Q: The target is the transcription elongation factor NusA from Nitrososphaeria.

Target sequence: MKTPICTFDAKTGILCSMCENKLDTGQISESDVDGSIILTKLAQKNPDIDKMTLISSKEIDDEIILIFKGSDVRTIRSNIKLFELIYKAFKKNIWIVESDSNDRRFLANLFYPIGIDNINFIWLPDGHKLTRVVTDKKINNVKEKTLESIKKISLSLRKIDLITETDM

Starting minibinder: MSDEEIEDFLELVQEGAETGDATKAKRRYAELVESASEEELEELNELHDRVLMMVFYMIENELDDPERKERYRRFYEQLKN

Predicted starting complex, target first:
Amino acid sequence: MKTPICTFDAKTGILCSMCENKLDTGQISESDVDGSIILTKLAQKNPDIDKMTLISSKEIDDEIILIFKGSDVRTIRSNIKLFELIYKAFKKNIWIVESDSNDRRFLANLFYPIGIDNINFIWLPDGHKLTRVVTDKKINNVKEKTLESIKKISLSLRKIDLITETDM
Amino acid sequence: MSDEEIEDFLELVQEGAETGDATKAKRRYAELVESASEEELEELNELHDRVLMMVFYMIENELDDPERKERYRRFYEQLKN
Repeated sequence: MKTPICTFDAKTGILCSMCENKLDTGQISESDVDGSIILTKLAQKNPDIDKMTLISSKEIDDEIILIFKGSDVRTIRSNIKLFELIYKAFKKNIWIVESDSNDRRFLANLFYPIGIDNINFIWLPDGHKLTRVVTDKKINNVKEKTLESIKKISLSLRKIDLITETDM
Repeated sequence: MSDEEIEDFLELVQEGAETGDATKAKRRYAELVESASEEELEELNELHDRVLMMVFYMIENELDDPERKERYRRFYEQLKN
């Protein structure tokens, strides 16, 4: 498995001088280190995870955003067991997104497994942009807390000011 | 609830979705619920909801084969109830 830190460091949980310097200089974060260790441990039992590339891991208010290579996100989405194994390993709410995505694709990744029916842009008189996301009404029990987290993450990572509505 | 118990449940979910038969997954879930503490019960409810949402997402967004879609849909309806 490829991660922001050396494979040996991710397996042992002990940073070499190179990875420690990257952490000290801000080239990688504490979340990058922690995410790399957790996923590399999981990869030891799961060959599909061992083939993946973690690009980055970010923490926002005790929630973890895992940024994978785009093909790996597709693999995770197509395998219910794989998503749940990753989810359980972190002991926190996780969000799985792909690197190098446009805003529309980023939002689709972030809302997963909540389906998006439509995305619209609304420009306020002062020039401020709101992004309106209409979610699929057939999905039961979408928690307000989940939507609040999505809004916070979108604003933090991409400066996207979201409003959400459920399709009637 | 152990990691192994959750993994066993998820294997039955995967099998059931592919066959269109939620019987084994529902039985295992009921067993987990029966032995669960109050904290574990909330965790199990969240897991159940996520599984339903992921199966639904697969039906609407990932699956192309009509027969496979129908099996996943039958599984979804059984597990939801």

A: All structures and binding effects described here are computed predictions, not measurements.

Q: The binder's Tyr57, in helix 3, rests against target Tyr112 and Pro113. What does Y57L do?

A: It is predicted to be strongly deleterious, so the starting design remains the running best. The mutant cannot be placed reliably on the target. Leucine is hydrophobic too, but probably cannot replace a flat ring against tyrosine and proline.

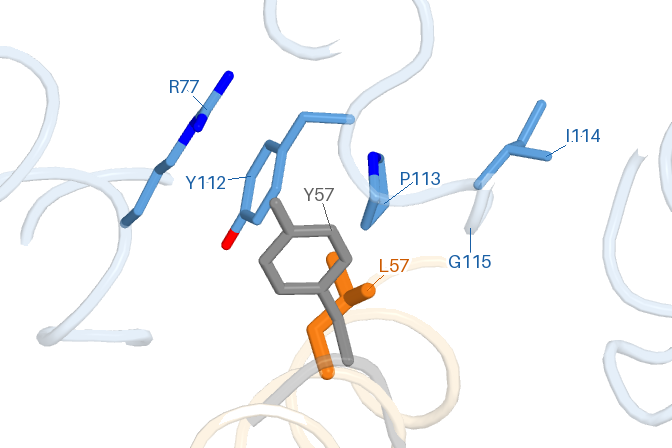
Y57L laid onto the earlier pose near target Tyr112 and Pro113, with the old side chain gray, the new one orange and target residues blue. Dashes in these pictures mark polar contacts in a single prediction; the text counts only contacts that most of the models share.

Q: What about V51I with F56D, both in helix 3? Val51 has no stable target contact, while Phe56 lies against target Lys138 and Ile139.

A: The pair is predicted to be beneficial and becomes the running best. Ile51 grazes target Ile80, and Asp56 sits near the like charge of target Asp136. The larger Ile51 may help, but these contacts hardly explain the gain.

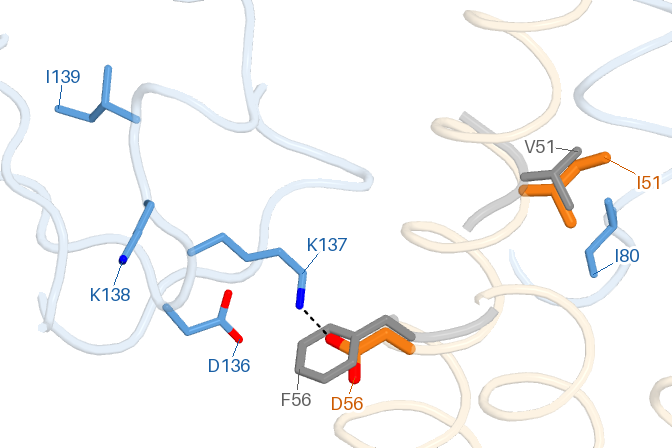
V51I and F56D with target Ile80, Asp136, Lys138 and Ile139.

Q: Next come D56L, N61Y and D64K. Asp56 is near target Asp136, while Asn61 in helix 3 and Asp64 in a loop make no lasting contact.

A: This mutant is predicted to be beneficial, and all three mutations carry forward. Leu56 meets target Ile139, and Tyr61 covers target Gly115 and Ile139 while hydrogen bonding to Asp136. Lys64 stays free. Elsewhere, binder Tyr57 also reaches Ile139, and binder Glu7 pairs with target Lys45. Less repulsion and better coverage of the target's loops could both contribute.

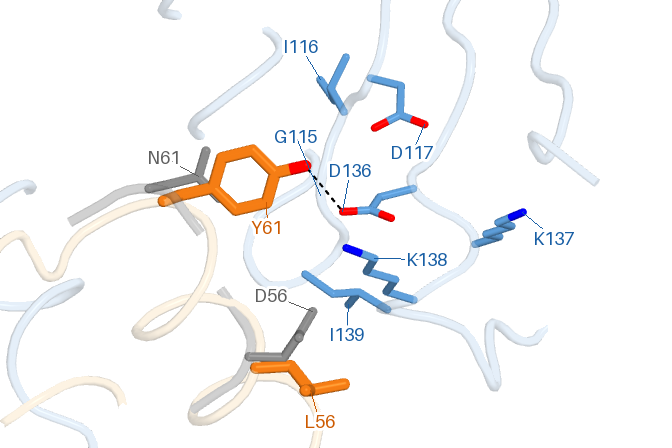
N61Y and D56L with target Gly115, Asp136 and Ile139.

Q: Binder Tyr57 now hydrogen bonds to target Arg77 and also touches Tyr112, Pro113, Gly115 and Ile139. How does Y57F fare?

A: The prediction is neutral, and tyrosine stays. Phe57 keeps only the contacts with target Tyr112 and Pro113. Set beside Y57L, this suggests that the aromatic ring matters much more than the hydroxyl.

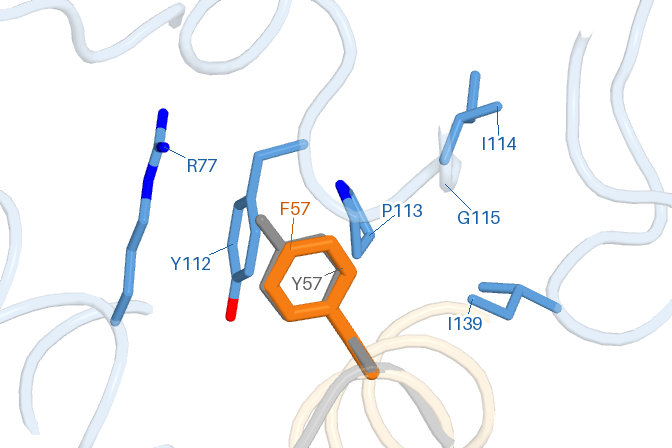
Y57F with target Arg77, Tyr112 and Pro113.

Q: What of D49E, M58F and Y61H together? In helix 3, Asp49 hydrogen bonds to target Asn141, Met58 touches target Ser78, and Tyr61 engages target Gly115, Asp136 and Ile139.

A: They are predicted to be deleterious and are dropped. Glu49 has no stable partner, Phe58 still touches Ser78, and His61 retains only Gly115. The lost hydrogen bonds and the smaller ring at 61 are plausible causes, though the three effects cannot be separated.

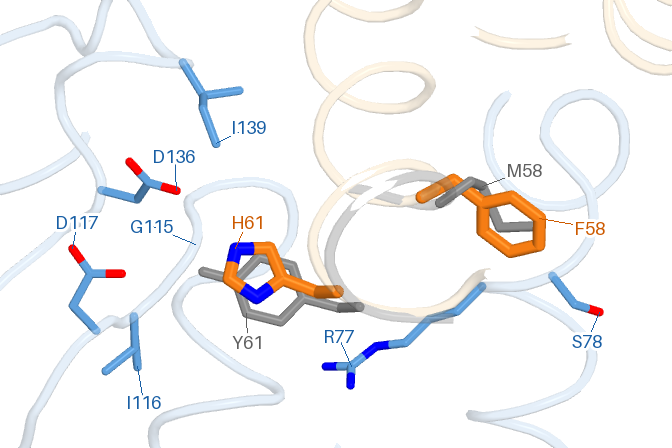
Y61H and M58F with target Ser78, Gly115, Asp136 and Ile139.

Q: On the same helix, Leu47 leans on target Glu84, while Arg50 forms a salt bridge with that glutamate and lies against target Tyr87. What happens with L47Y and R50V?

A: The predicted effect is strongly deleterious, so the running best stands. Tyr47 still contacts Glu84, but Val50 only brushes it and misses Tyr87. Losing arginine's charge and reach is the likely cost, although the bulk of Tyr47 may add to it.

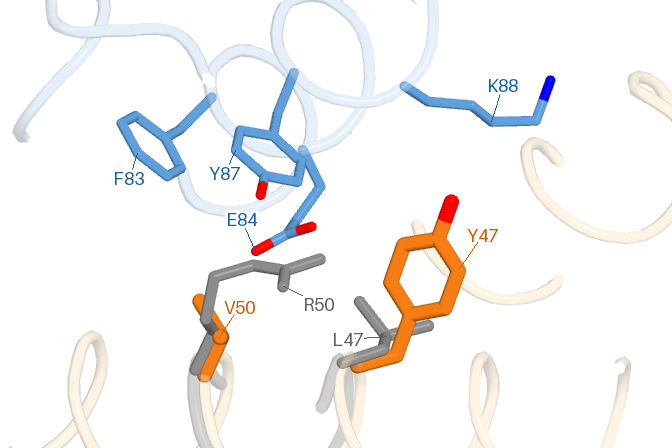
R50V and L47Y with target Glu84 and Tyr87.

Q: Glu11, in binder helix 1, makes a salt bridge with target Lys81. Does E11D change anything?

A: It is predicted to be neutral and is not kept. Asp11 preserves the bridge and nestles against the lysine, whose flexibility probably accommodates the shorter acid.

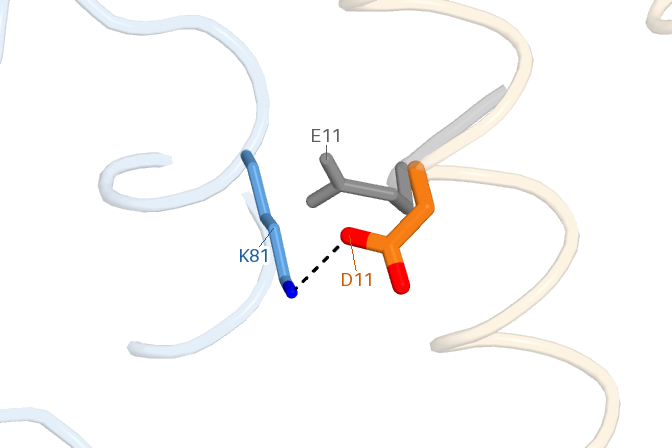
E11D with target Lys81.

Q: And M53E with L56A? In helix 3, Met53 sits on target Pro113 and Ile139, and Leu56 shares Ile139.

A: This pair is predicted to be deleterious and is set aside. Glu53 scarcely reaches Pro113, Ala56 has no steady partner, and binder Tyr57 also loses Ile139. A charge and a very short side chain probably cover this hydrophobic patch poorly.

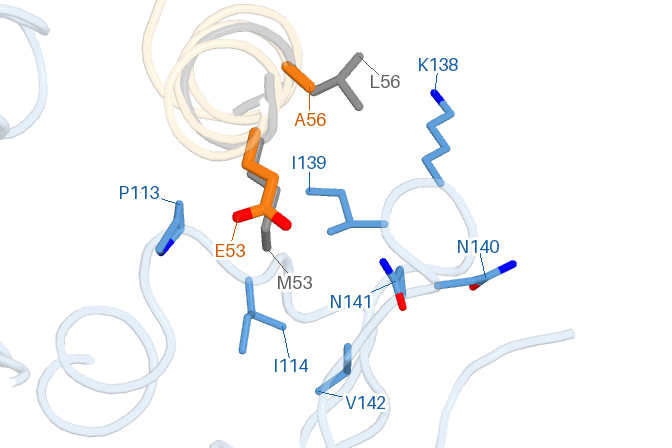
M53E and L56A with target Pro113 and Ile139.

Q: What does L47M do alone, given that Leu47 rests on target Glu84?

A: It is predicted to be beneficial, giving a new running best. Met47 itself touches Glu84 only lightly, but binder Ile51, one helical turn away, now settles against target Ile80 and Glu84. The gain may be indirect, with the flexible, unbranched methionine letting its neighbor fit more closely.

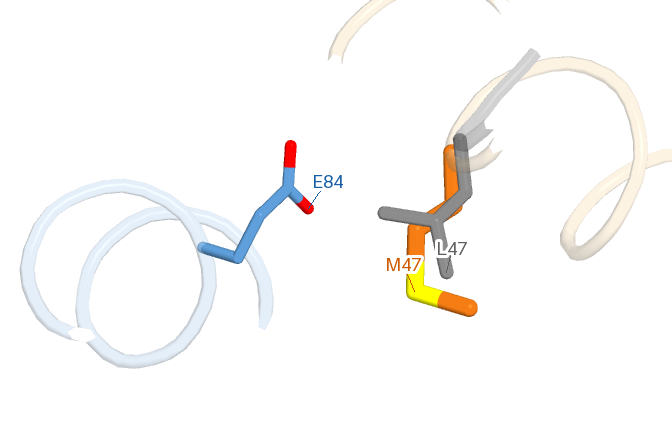
L47M with target Glu84.

Q: Consider Q14V, E46R and Y57E. Gln14 in helix 1 hydrogen bonds to the target backbone at Ile80 and Lys81. In helix 3, Glu46 grazes target Lys143, and Tyr57 spans target Tyr112 through Gly115, plus Ile139.

A: The combination is predicted to be strongly deleterious and is discarded. No dependable bound arrangement emerges, so the new contacts are unknown. Losing the ring at 57 is a likely cause, as with Y57L. Valine also lacks glutamine's hydrogen-bonding side chain, and Arg46 might repel target Lys143.

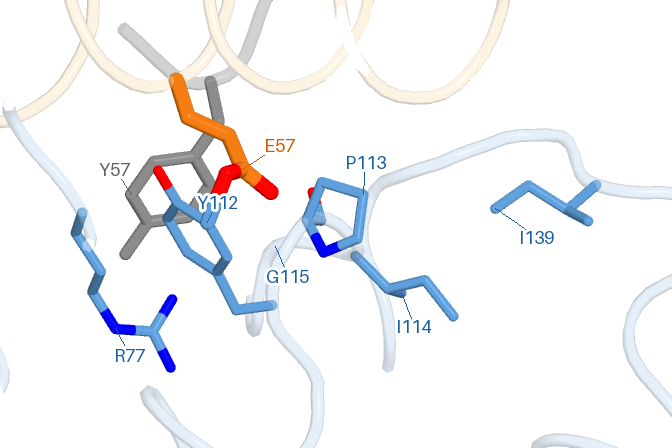
Y57E with target Tyr112, Pro113, Ile114, Gly115 and Ile139.

Q: How about M58Q with Y72W? Met58 contacts target Ser78, and Tyr72 in helix 4 just reaches target Ile80.

A: Together they are predicted to be neutral, and neither is kept. Gln58 hydrogen bonds to the backbone of target Arg77, and Trp72 lies against Ile80. These new contacts may only make up for the methionine packing that is given up.

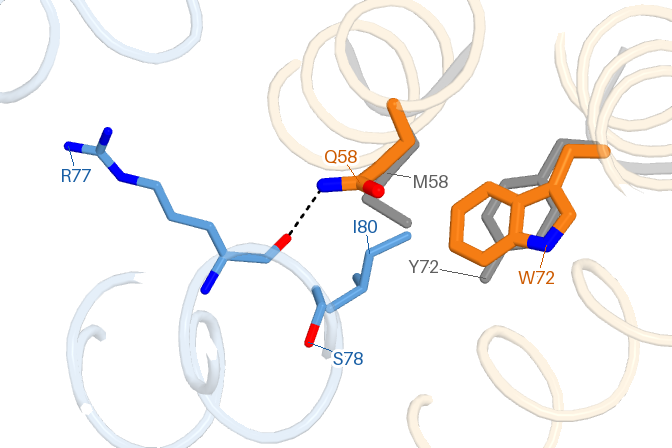
M58Q and Y72W with target Arg77, Ser78 and Ile80.

Q: What if Y57F comes with M58Y? Tyr57 covers the target loop from Tyr112 to Gly115 along with Ile139, and Met58 sits on target Ser78.

A: That mutant is predicted to be deleterious, leaving the running best unchanged. Tyr58 keeps Ser78, but Phe57 loses target Ile114 and Ile139, and binder Ile51 loses its packing on target Ile80 and Glu84. Since Y57F alone is neutral in an earlier design, the bulky ring at 58 is the likelier cause, though it is not isolated.

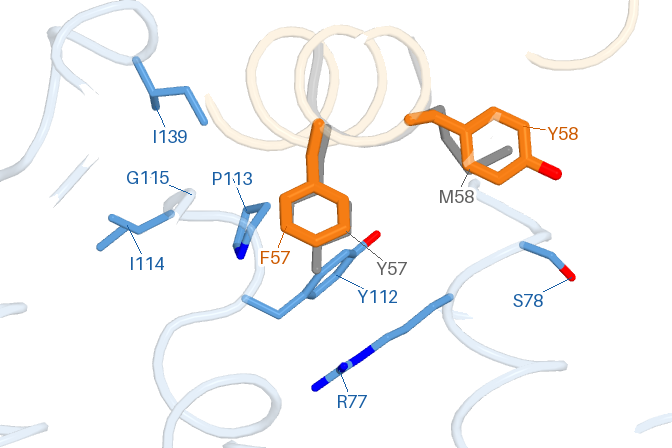
Y57F and M58Y with target Ser78, Tyr112, Pro113 and Ile139.

Q: Glu5 in binder helix 1 has no regular contact with the target. What does E5D bring?

A: A neutral result is predicted, so Glu5 stays. Asp5 finds no partner either, and the charge is the same.

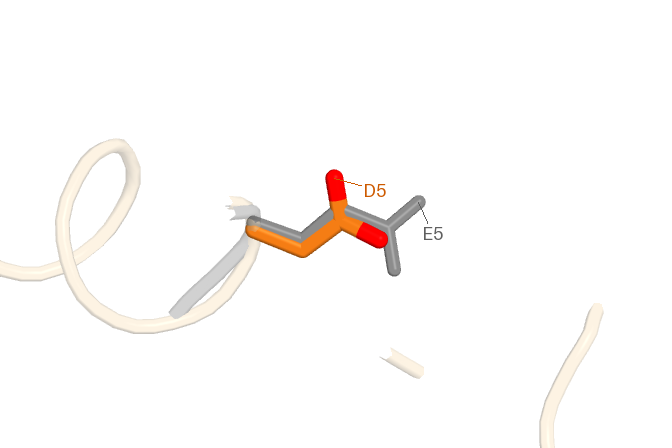
E5D, with no target residue near enough to draw.

Q: Now M58Q is paired with L79F. Met58 touches target Ser78, while Leu79 in helix 4 has no stable target contact.

A: The pair is predicted to be neutral and is not adopted. Gln58 again bonds to the backbone of target Arg77, and Phe79 stays off the interface. Glutamine looks like an even trade for methionine here.

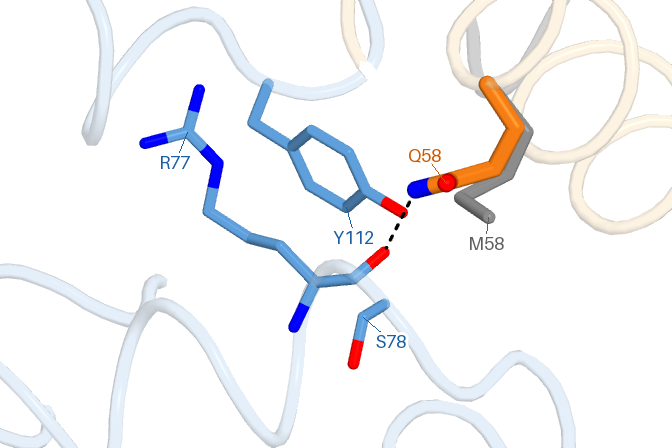
M58Q with target Arg77, Ser78 and Tyr112.

Q: What follows from E7I with M58S? Glu7 in helix 1 lies against target Leu85, and Met58 against target Ser78.

A: These are predicted to be deleterious, and the running best holds. Ile7 keeps Leu85, but Ser58 only skims target Arg77, and binder Ile51 loses target Glu84. Serine may be too short to fill methionine's place, though Ile7 could share the blame.

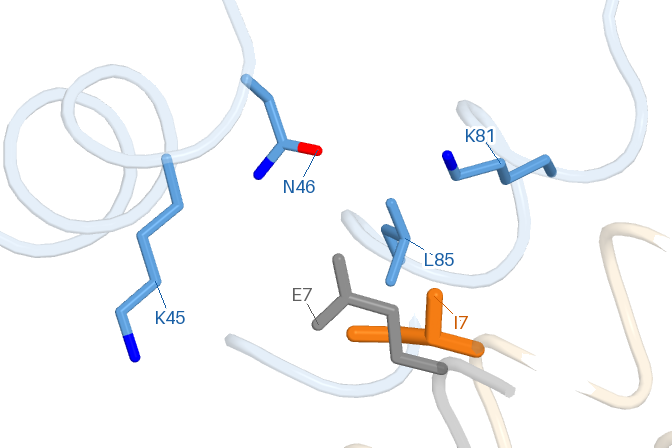
E7I with target Lys45, Asn46, Lys81 and Leu85.

Q: And E7V alone, at that same contact with target Leu85?

A: It is predicted to be neutral and is not carried forward. Val7 makes only slight contact with Leu85, so the glutamate seems dispensable. That points toward M58S in the previous mutant, with the caveat that valine is not isoleucine.

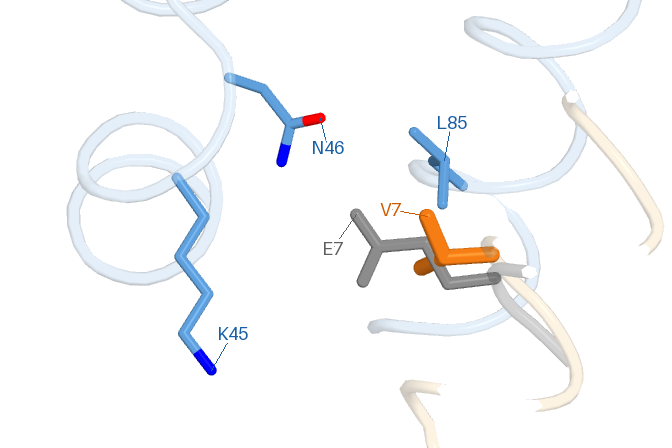
E7V with target Lys45, Asn46 and Leu85.

Q: Glu67 in binder helix 4 makes no lasting target contact. How does E67A do?

A: The predicted effect is neutral, and Glu67 remains. Ala67 does not engage the target either, which probably explains the indifference.

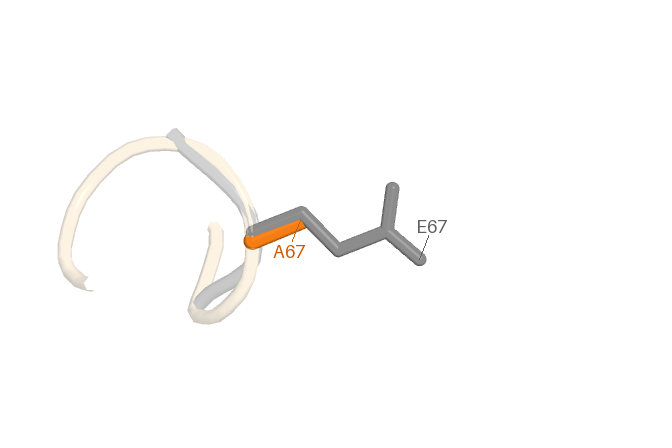
E67A, with no target residue close enough to show.

Q: What about E11D with K24R? Glu11 pairs with target Lys81, and Lys24 in helix 2 has no steady target partner.

A: This mutant is also predicted to be neutral, so neither mutation is kept. Asp11 again holds the salt bridge and touches Lys81, while Arg24 stays clear of the target. Both keep their charge, which appears to be enough.

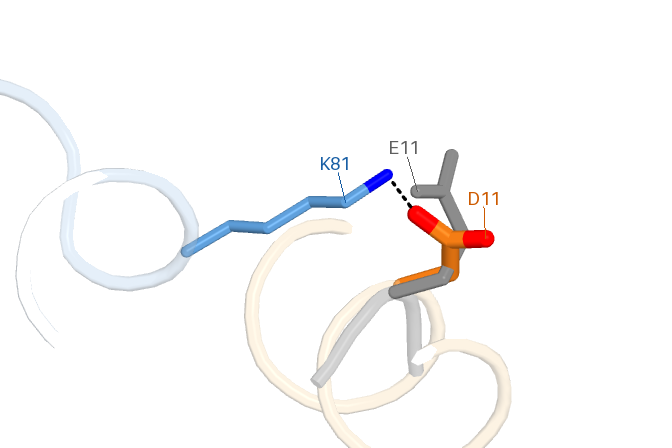
E11D beside target Lys81.

Q: Which design is best overall?

A: It carries L47M, V51I, F56L, N61Y and D64K. Together these are predicted to be strongly beneficial relative to the start, and the interface is modelled with confidence.

Final sequence: MSDEEIEDFLELVQEGAETGDATKAKRRYAELVESASEEELEELNEMHDRILMMVLYMIEYELKDPERKERYRRFYEQLKN

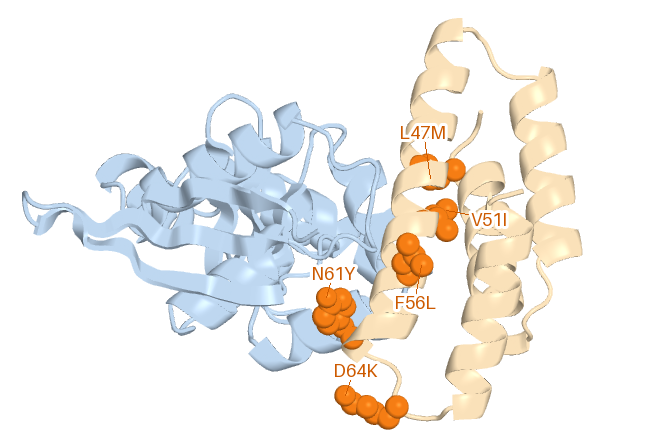
The whole final complex, with the target pale blue, the binder pale orange and side chains that differ from the start as orange spheres.

Q: What does this target want from a binder?

A: The predictions favor a helix 3 that lays aromatic and hydrophobic side chains over the target loops bearing Tyr112 to Gly115 and Ile139. The clearest preference is an aromatic ring at binder position 57, either tyrosine or phenylalanine. Binder Met53 and Tyr61, with its hydrogen bond to target Asp136, also appear favored, though the evidence comes from combined mutations.

Against the target helix, the predictions favor binder Arg50 for its salt bridge with target Glu84, and a flexible Met47 beside a hydrophobic Ile51. Binder Met54 spans that helix and the Tyr112 loop, but is never varied. Helix 1 adds Leu10 packing, hydrogen bonds from Gln14 to the target backbone, and acids at positions 3 and 11 facing target Lys88 and Lys81. Either acid serves at 11, and either methionine or glutamine at 58.

The predictions argue most directly against removing the ring at 57. Mutants with several changes also caution against losing Arg50, putting a charge at 53 while trimming 56, shrinking Tyr61, or placing an aromatic ring or a serine at 58.